Design review of a nanobody against an Erythrobacter TonB C-terminal domain-containing protein

The target is a TonB C-terminal domain-containing protein from Erythrobacter, possibly a single domain of it, with the sequence: MTRYTYKPLRHLAVPVLALGLSLPMVASPALAGDQEQIEVTSKSEMKRWQDKATRKLNNALRQAPGRHSVVPGNGIVQIAFRMGADGRPEQLEVHSNSADWKAERMAKYAVKRLGNISDVPVGNADGARFVANIIFAADQIQHKELKLALARSERARLAAGEAESETIVLGG

The starting nanobody, numbered sequentially along its chain, is: QVQLVESGGGLVQPGRSLRLSCAASGYINSKARLAWYRQAPGKQRELVASINFKESTVYADSVKGRFTISRDNGKNTVYLQMNSLKPEDTAVYYCNVQYLDYWGQGTQVTVSS

Folding the sequences together gives this model.
């Protein structure tokens, strides 16, 4: 089994319990001085959208037809898609499937159930490319291992420095 | 059960080439993404290259332009052509169905002058 190093989370430290002197240097979220603050805010909006979309995917998977009678195999299904004219996912295409045909069917069902995605926080949603990474795991150990493998693969993709960094990724 | 067998490793001088092969037995989804990973002593295993069933590829920056991944769509076989080898390419190379925990013994590649 492959082990990997946890990537550090970048968080703004909360300056709690400061001395009686006010902390005039406290990094206020509203202190907009430069492009760095705007970029952090934009990344926060995208992260919140991605988390919401991921919850919708998970909810849809729990409601997928036949999920109780046919158990999908372990693996990850990657579904690529675009936003349609009605704001819903369209042009679904399998990028990869390491599980089985049941997982693929459930993954496509879940992506179709995302509903309207036009609220994605980008300047050109019509031109955006989306990839949903959907994990199928029989237990929590397998799920954790697949999440770790996905995170490693995503770091490698982003480090490649290609146009794939412009792809909006959800799921996981 | 899936078994993966890597071959084609060896000891070579810098600047030379090697071709790795990986044969899989058992069932693999024909749409699975196949990958090569490598692990140098004391380091974590890292992705080298991957290829999906439509032959779309991803490469680590350190190997772009030197390594080429390919697959035989009619067989469960993946290849890694490694050109212009450098000492930092020294590692055990593993093929893998990406995101699954199926690993073989690996094949040693040593690049040494």
């Amino acid at each position: 089994m492959t082990r990997y190093t946890y990537k550090p989370l970048r968080h703004l430290a909360v300056p709690v319990l400061a001395l009686g002197l006010s902390l005039p240097m406290v990094a206020s979220p509203a202190l907009a001085g430069d492009q760095e603050q705007i970029e952090v805010t934009s990344k926060s909006e995208m992260k919140r959208w991605q988390d919401k979309a991921t919850r919708k995917l998970n909810n849809a998977l729990r409601q997928a037809p036949g999920r109780h009678s046919v158990v999908p195999g372990n693996g990850i299904v990657q579904i690529a898609f675009r936003m349609g004219a009605d704001g819903r996912p369209e042009q679904l295409e399998v990028h990869s499937n390491s599980a089985d045909w049941k997982a693929e069917r459930m993954a496509k069902y879940a992506v179709k159930r995302l509903g309207n995605i036009s609220d994605v926080p980008v300047g050109n949603a019509d031109g955006a490319r989306f990839v949903a990474n959907i994990i199928f795991a029989a237990d929590q150990i397998q799920h954790k291992e697949l999440k770790l493998a996905l995170a490693r693969s995503e770091r490698a993709r982003l480090a490649a420095g290609e146009a794939e960094s412009e792809t909006i990724v959800l799921g996981g | 059960q899936v078994q993966l067998v890597e071959s084609g490793g060896g000891l070579v001088q810098p600047g030379r080439s090697l071709r790795l092969s990986c044969a899989a037995s058992g069932y693999i989804n024909s749409k699975a993404r196949l990958a090569w990973y490598r692990q140098a002593p004391g380091k974590q295993r890292e992705l080298v290259a991957s290829i999906n069933f439509k032959e779309s590829t991803v490469y680590a920056d350190s190997v772009k332009g030197r390594f080429t991944i390919s697959r035989d769509n009619g067989k469960n076989t993946v290849y890694l052509q490694m050109n212009s080898l450098k000492p930092e390419d020294t590692a055990v190379y593993y093929c893998n169905v990406q995101y699954l925990d199926y690993w073989g013994q690996g094949t040693q590649v040593t690049v040494s002058s």

All structures and binding outcomes here are computed predictions, not experimental measurements.

The first trial is F53I/D101I. The binder's F53, in CDR2, rests against target V94, while its D101, in CDR3, has no steady contact. The variant is predicted to bind worse than the parent sequence, here the starting design. It has no reliable modelled placement on the target, so its contacts cannot be read. Isoleucine may cover V94 less well than a flat ring, but either swap could be responsible.

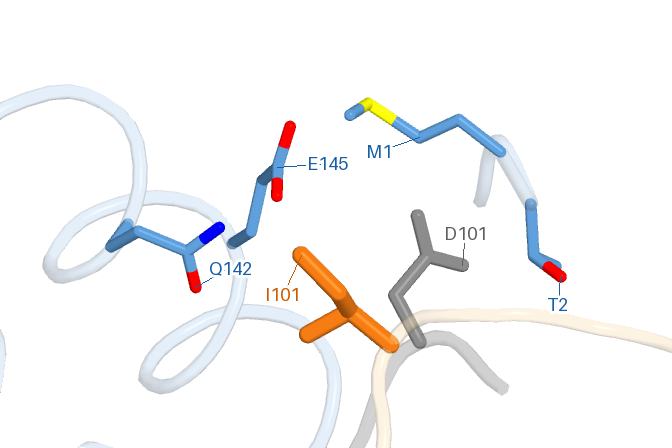
D101I laid onto the earlier design's pose near target Q142 and E145, with the old side chain gray, the new one orange and target residues blue. Dashes in these pictures mark polar contacts in a single prediction; only those that persist from model to model count as bonds in the text.

Next comes K31F/A32F/F53M. In CDR1, K31 touches target V94 and forms a salt bridge with E104, and both K31 and A32 make backbone hydrogen bonds to target N97. F53 also lies on V94. Predicted binding deteriorates, and no dependable pose emerges. Phenylalanine cannot keep the salt bridge, and two new rings may crowd the backbone pairing.

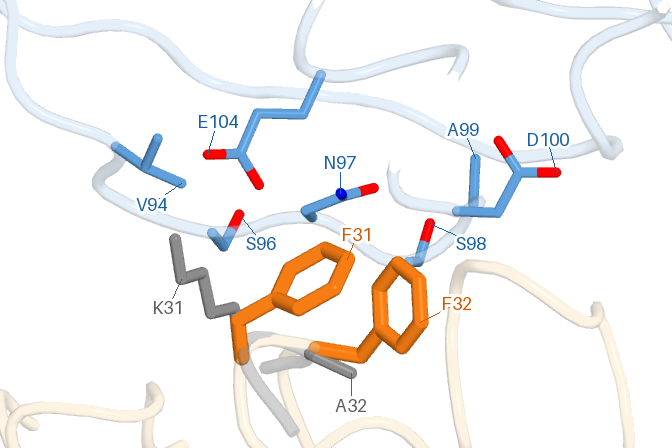
K31F and A32F laid onto the earlier design's pose, beside target V94, N97 and E104.

In N29S/K54R/D101E, the binder's N29 lies against target N97 and hydrogen-bonds to the backbone of A99, K54 pairs with target E93, and D101 is free. Relative to the parent sequence, computed binding declines, with the placement uncertain. The swaps are chemically mild, but each changes side-chain length, and serine may fall short of A99.

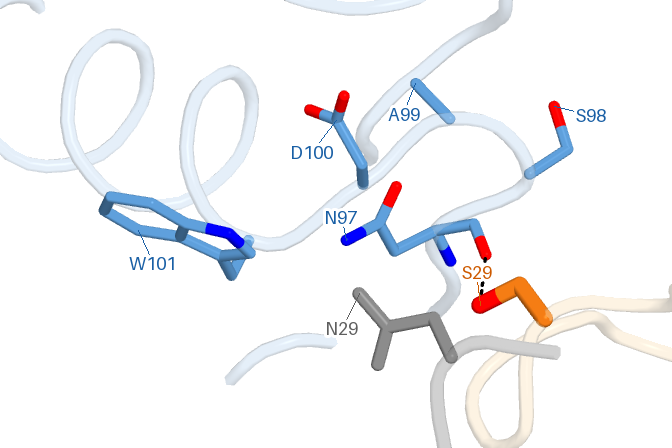
N29S beside target N97, S98 and A99.

F53L/V58A/L100T alters the binder's contact with target V94, a CDR2 valine that grazes target E164, and a CDR3 leucine resting on target S98. The variant shows reduced binding in the prediction and no settled pose. All three swaps trim hydrophobic surface, which could loosen several parts of the interface at once.

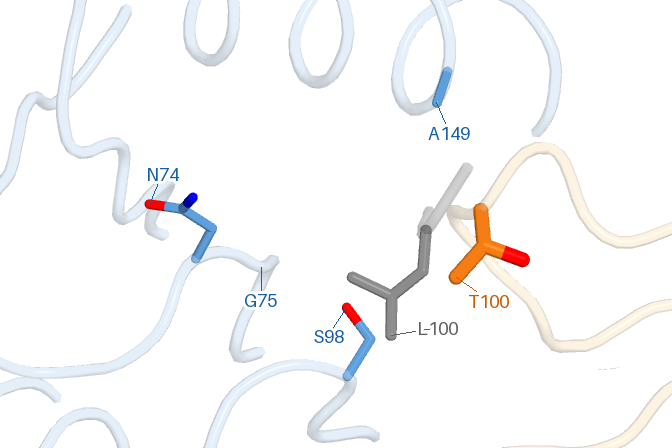
L100T near target N74, G75, S98 and A149.

A32T changes only the alanine whose backbone bonds to target N97. It is likely a poorer binder than the parent sequence, and the model cannot place it with confidence. Threonine retains the same backbone groups, so its branched side chain probably crowds the pairing or shifts the loop.

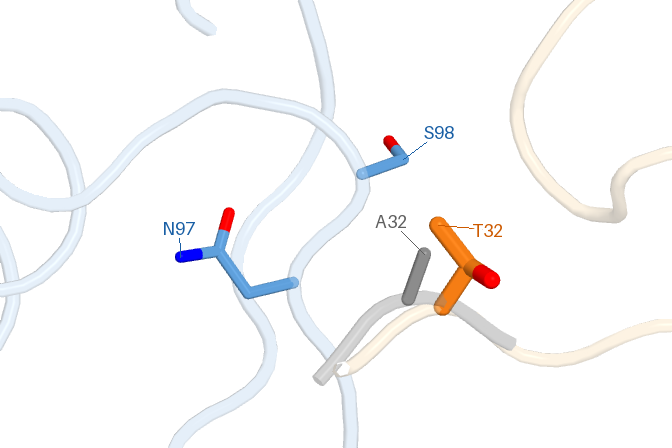
A32T next to target N97 and S98.

N52Q/Y59H involves two CDR2 residues: N52 hydrogen-bonds to the backbone of target H95, and Y59 brushes target A160. The variant is predicted to bind less well, again without a trustworthy pose. The longer glutamine may overshoot H95, though its effect cannot be separated from that of Y59H.

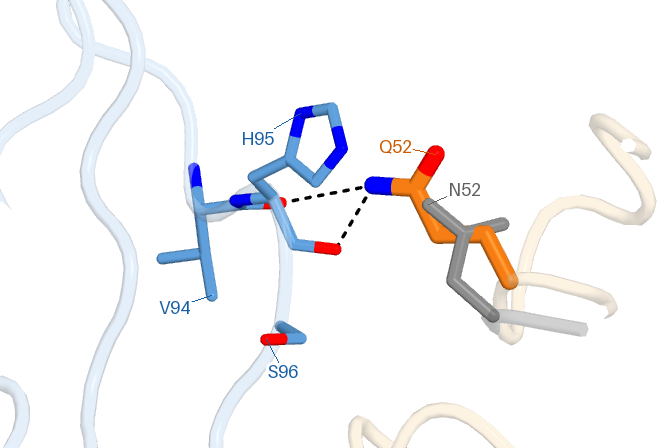
N52Q alongside target V94, H95 and S96.

Y99S replaces a CDR3 tyrosine that lies across target I76, A149, L150 and S153 and hydrogen-bonds to S153. Modelled binding weakens, and the pose becomes uncertain. Serine keeps a hydroxyl but lacks the ring, suggesting that this largely hydrophobic patch between strand and helix needs to be filled.

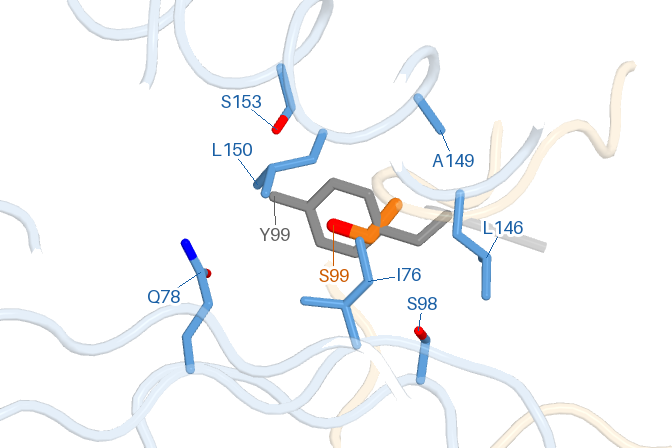
Y99S facing target I76, A149, L150 and S153.

K31P/Y59V/D101W changes the lysine that engages target V94, N97 and E104, the tyrosine near target A160, and the free aspartate. Against the parent sequence, predicted binding falls, with no clear placement. Proline lacks both a positive charge and a backbone NH, making it a plausible cause, though it is not tested alone.

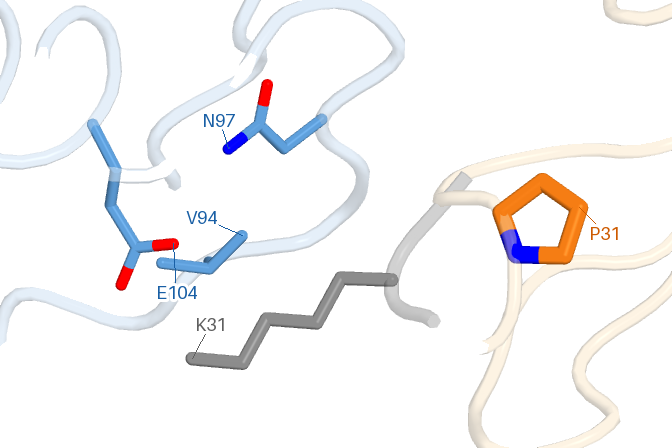
K31P laid onto the earlier design's pose, with target V94, N97 and E104.

R33I replaces a CDR1 arginine that only skims target Q78 and S96. The variant shows greatly improved binding in the prediction and becomes the parent sequence. I33 sits against S96, while the binder's K31 gains contact with N97, and N52 adds packing and another hydrogen bond to H95. A compact hydrophobic side chain probably lets the loops settle onto this strand, where arginine brought bulk and charge with little return.

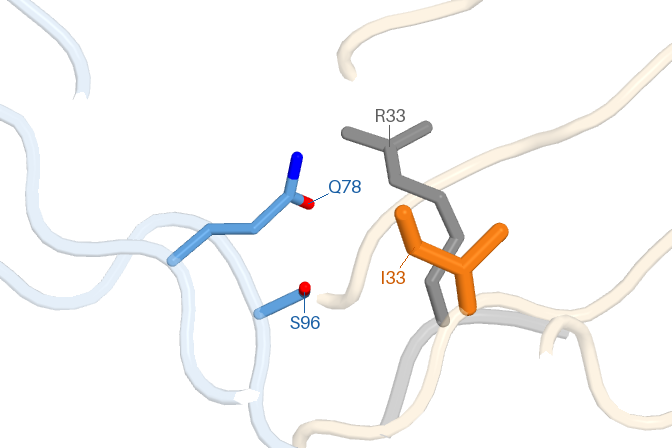
R33I beside target Q78 and S96.

V58I/Y99F follows. In the new parent sequence, V58 lightly touches target R157, while Y99 covers target I76, Q78, A149, L150 and S153 and hydrogen-bonds to Q78. This is likely a better binder, and both swaps are carried forward. I58 leans on R157 and E164, and F99 keeps most of the ring's contacts without the hydrogen bond. The hydroxyl therefore looks dispensable, and isoleucine's extra carbon may improve packing, but the gain belongs to the pair.

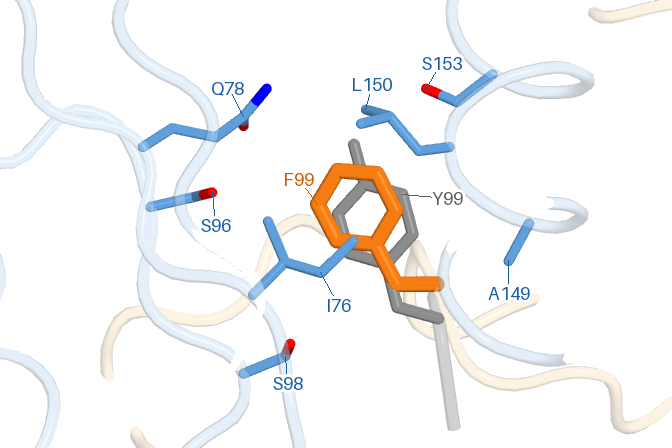
Y99F among target I76, Q78, L150 and S153.

F53I/I58V/F99Y reverses those two swaps, at target R157 and E164 and the I76 patch, and replaces the ring on target V94. The variant is predicted to bind far worse. V58 touches R157 and E162 and Y99 regains its bond to Q78, but I53 has no steady contact. The binder's N29 loses a hydrogen bond to the N97 backbone, and K31's packing moves from N97 to V94. Losing the F53 ring probably adds to the cost of the reversals.

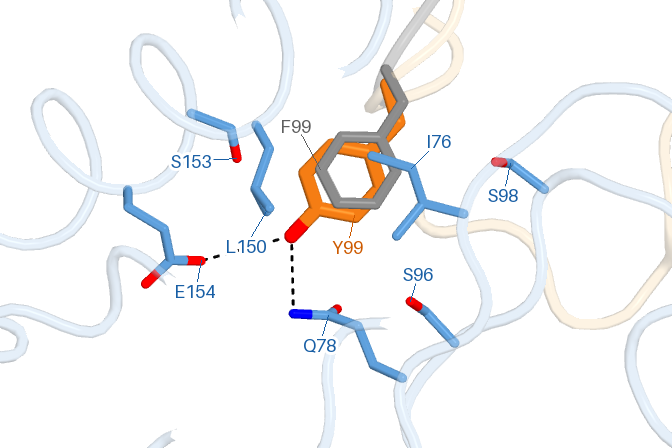
F99Y with target I76, Q78, L150 and S153.

In K31G/F53L/D101F, K31 starts out engaging target N97 and E104, F53 rests on target V94, and D101 has no regular partner. Predicted binding deteriorates sharply, leaving no reliable pose. Glycine removes the salt bridge and may loosen CDR1, while the other swaps shrink position 53 and enlarge position 101. Any of these could contribute.

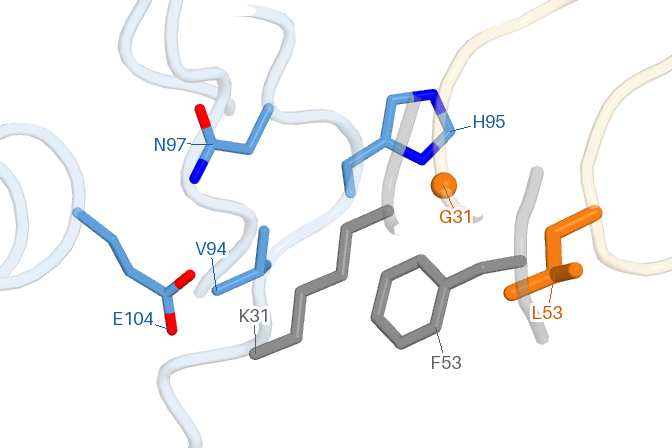
K31G and F53L near target V94, N97 and E104.

I58Y/Y59F alters the isoleucine against target R157 and E164 and the tyrosine at the edge of target A160. Relative to the parent sequence, computed binding drops. Neither new ring holds a steady contact, and the binder's Q98 stops packing against target S153. Tyrosine may be the wrong shape for the spot isoleucine occupies, although Y59F could share the blame.

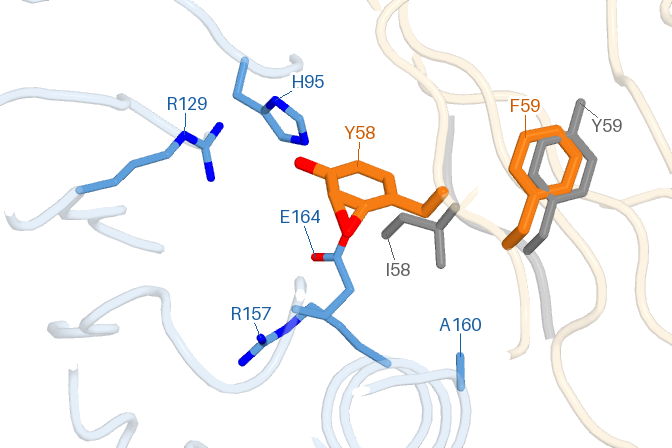
I58Y and Y59F near target R157, A160 and E164.

D101W changes only the aspartate with no steady target contact. The variant shows much reduced binding in the prediction. The tryptophan just grazes target R152, while the binder's N29 loses its bond to the N97 backbone and N52 its packing on H95. These distant losses suggest that the bulky ring shifts the binder's seating.

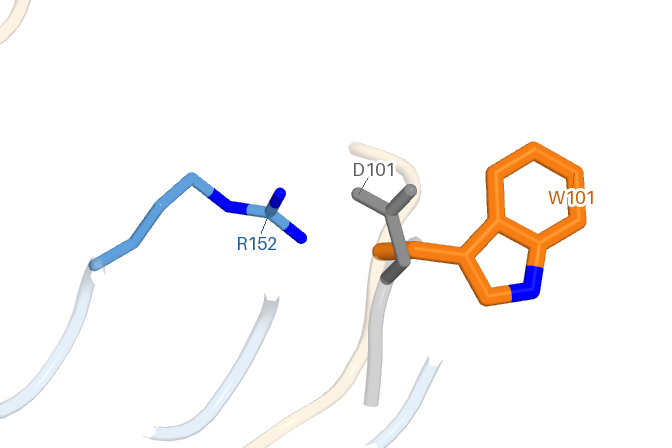
D101W beside target R152.

In N52T/Q98E/D101A, N52 starts out packed against and hydrogen-bonded to target H95, Q98 likewise engages target S153, and D101 is free. The variant is likely a better binder than the parent sequence, and all three swaps are kept. The new contacts are faint: T52 with H95, E98 with S98, R152 and S153, and A101 with E145. The binder's K64 gains a hydrogen bond to the A160 backbone, N29 loses its bond to N97, and K31's packing shifts from N97 to V94. These contacts do not explain the gain. Placing negative charge near R152 and removing it near E145 may help, but no swap is isolated.

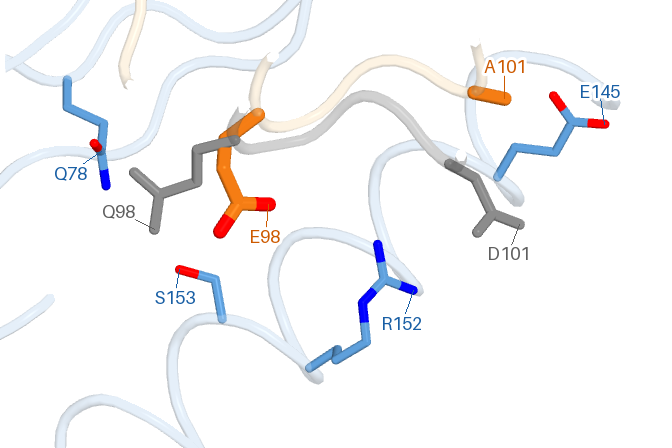
Q98E and D101A with target E145, R152 and S153.

The best design carries R33I/N52T/V58I/Q98E/Y99F/D101A, has a confidently modelled interface, and is predicted to bind far better than the start: QVQLVESGGGLVQPGRSLRLSCAASGYINSKAILAWYRQAPGKQRELVASITFKESTIYADSVKGRFTISRDNGKNTVYLQMNSLKPEDTAVYYCNVEFLAYWGQGTQVTVSS

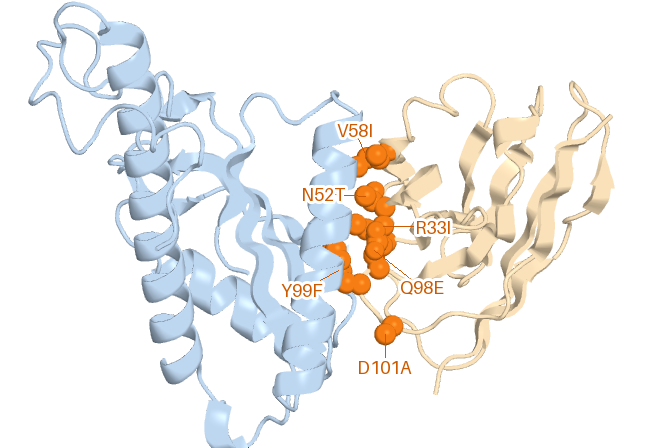
The whole final complex, target pale blue and binder pale orange, with side chains that differ from the start as orange spheres.

The predictions favor a binder that lies closely along the target's E93 to A99 stretch while covering the neighboring helix. On the strand side, they favor isoleucine at binder position 33 against S96, the clearest single gain, and a small alanine at 32, where the backbone pairs with N97. N29 bonding to the A99 backbone, K31 and K54 pairing with E104 and E93, F53 on V94 and L100 on S98 are all worth keeping, though they are only ever changed alongside other swaps.

On the helix side, the predictions favor an aromatic ring at binder position 99 over I76, Q78, A149, L150 and S153, with no need for a hydroxyl, and a branched aliphatic residue at 58 against R157. Framework Y37, L47 and K64 add contacts with target R152, A156 and A160. T52, E98 and A101 are favored as a set. The clearest things to avoid are arginine at 33, threonine at 32, serine at 99 and tryptophan at 101, where bulk is predicted to be costly even though the original residue makes no steady contact.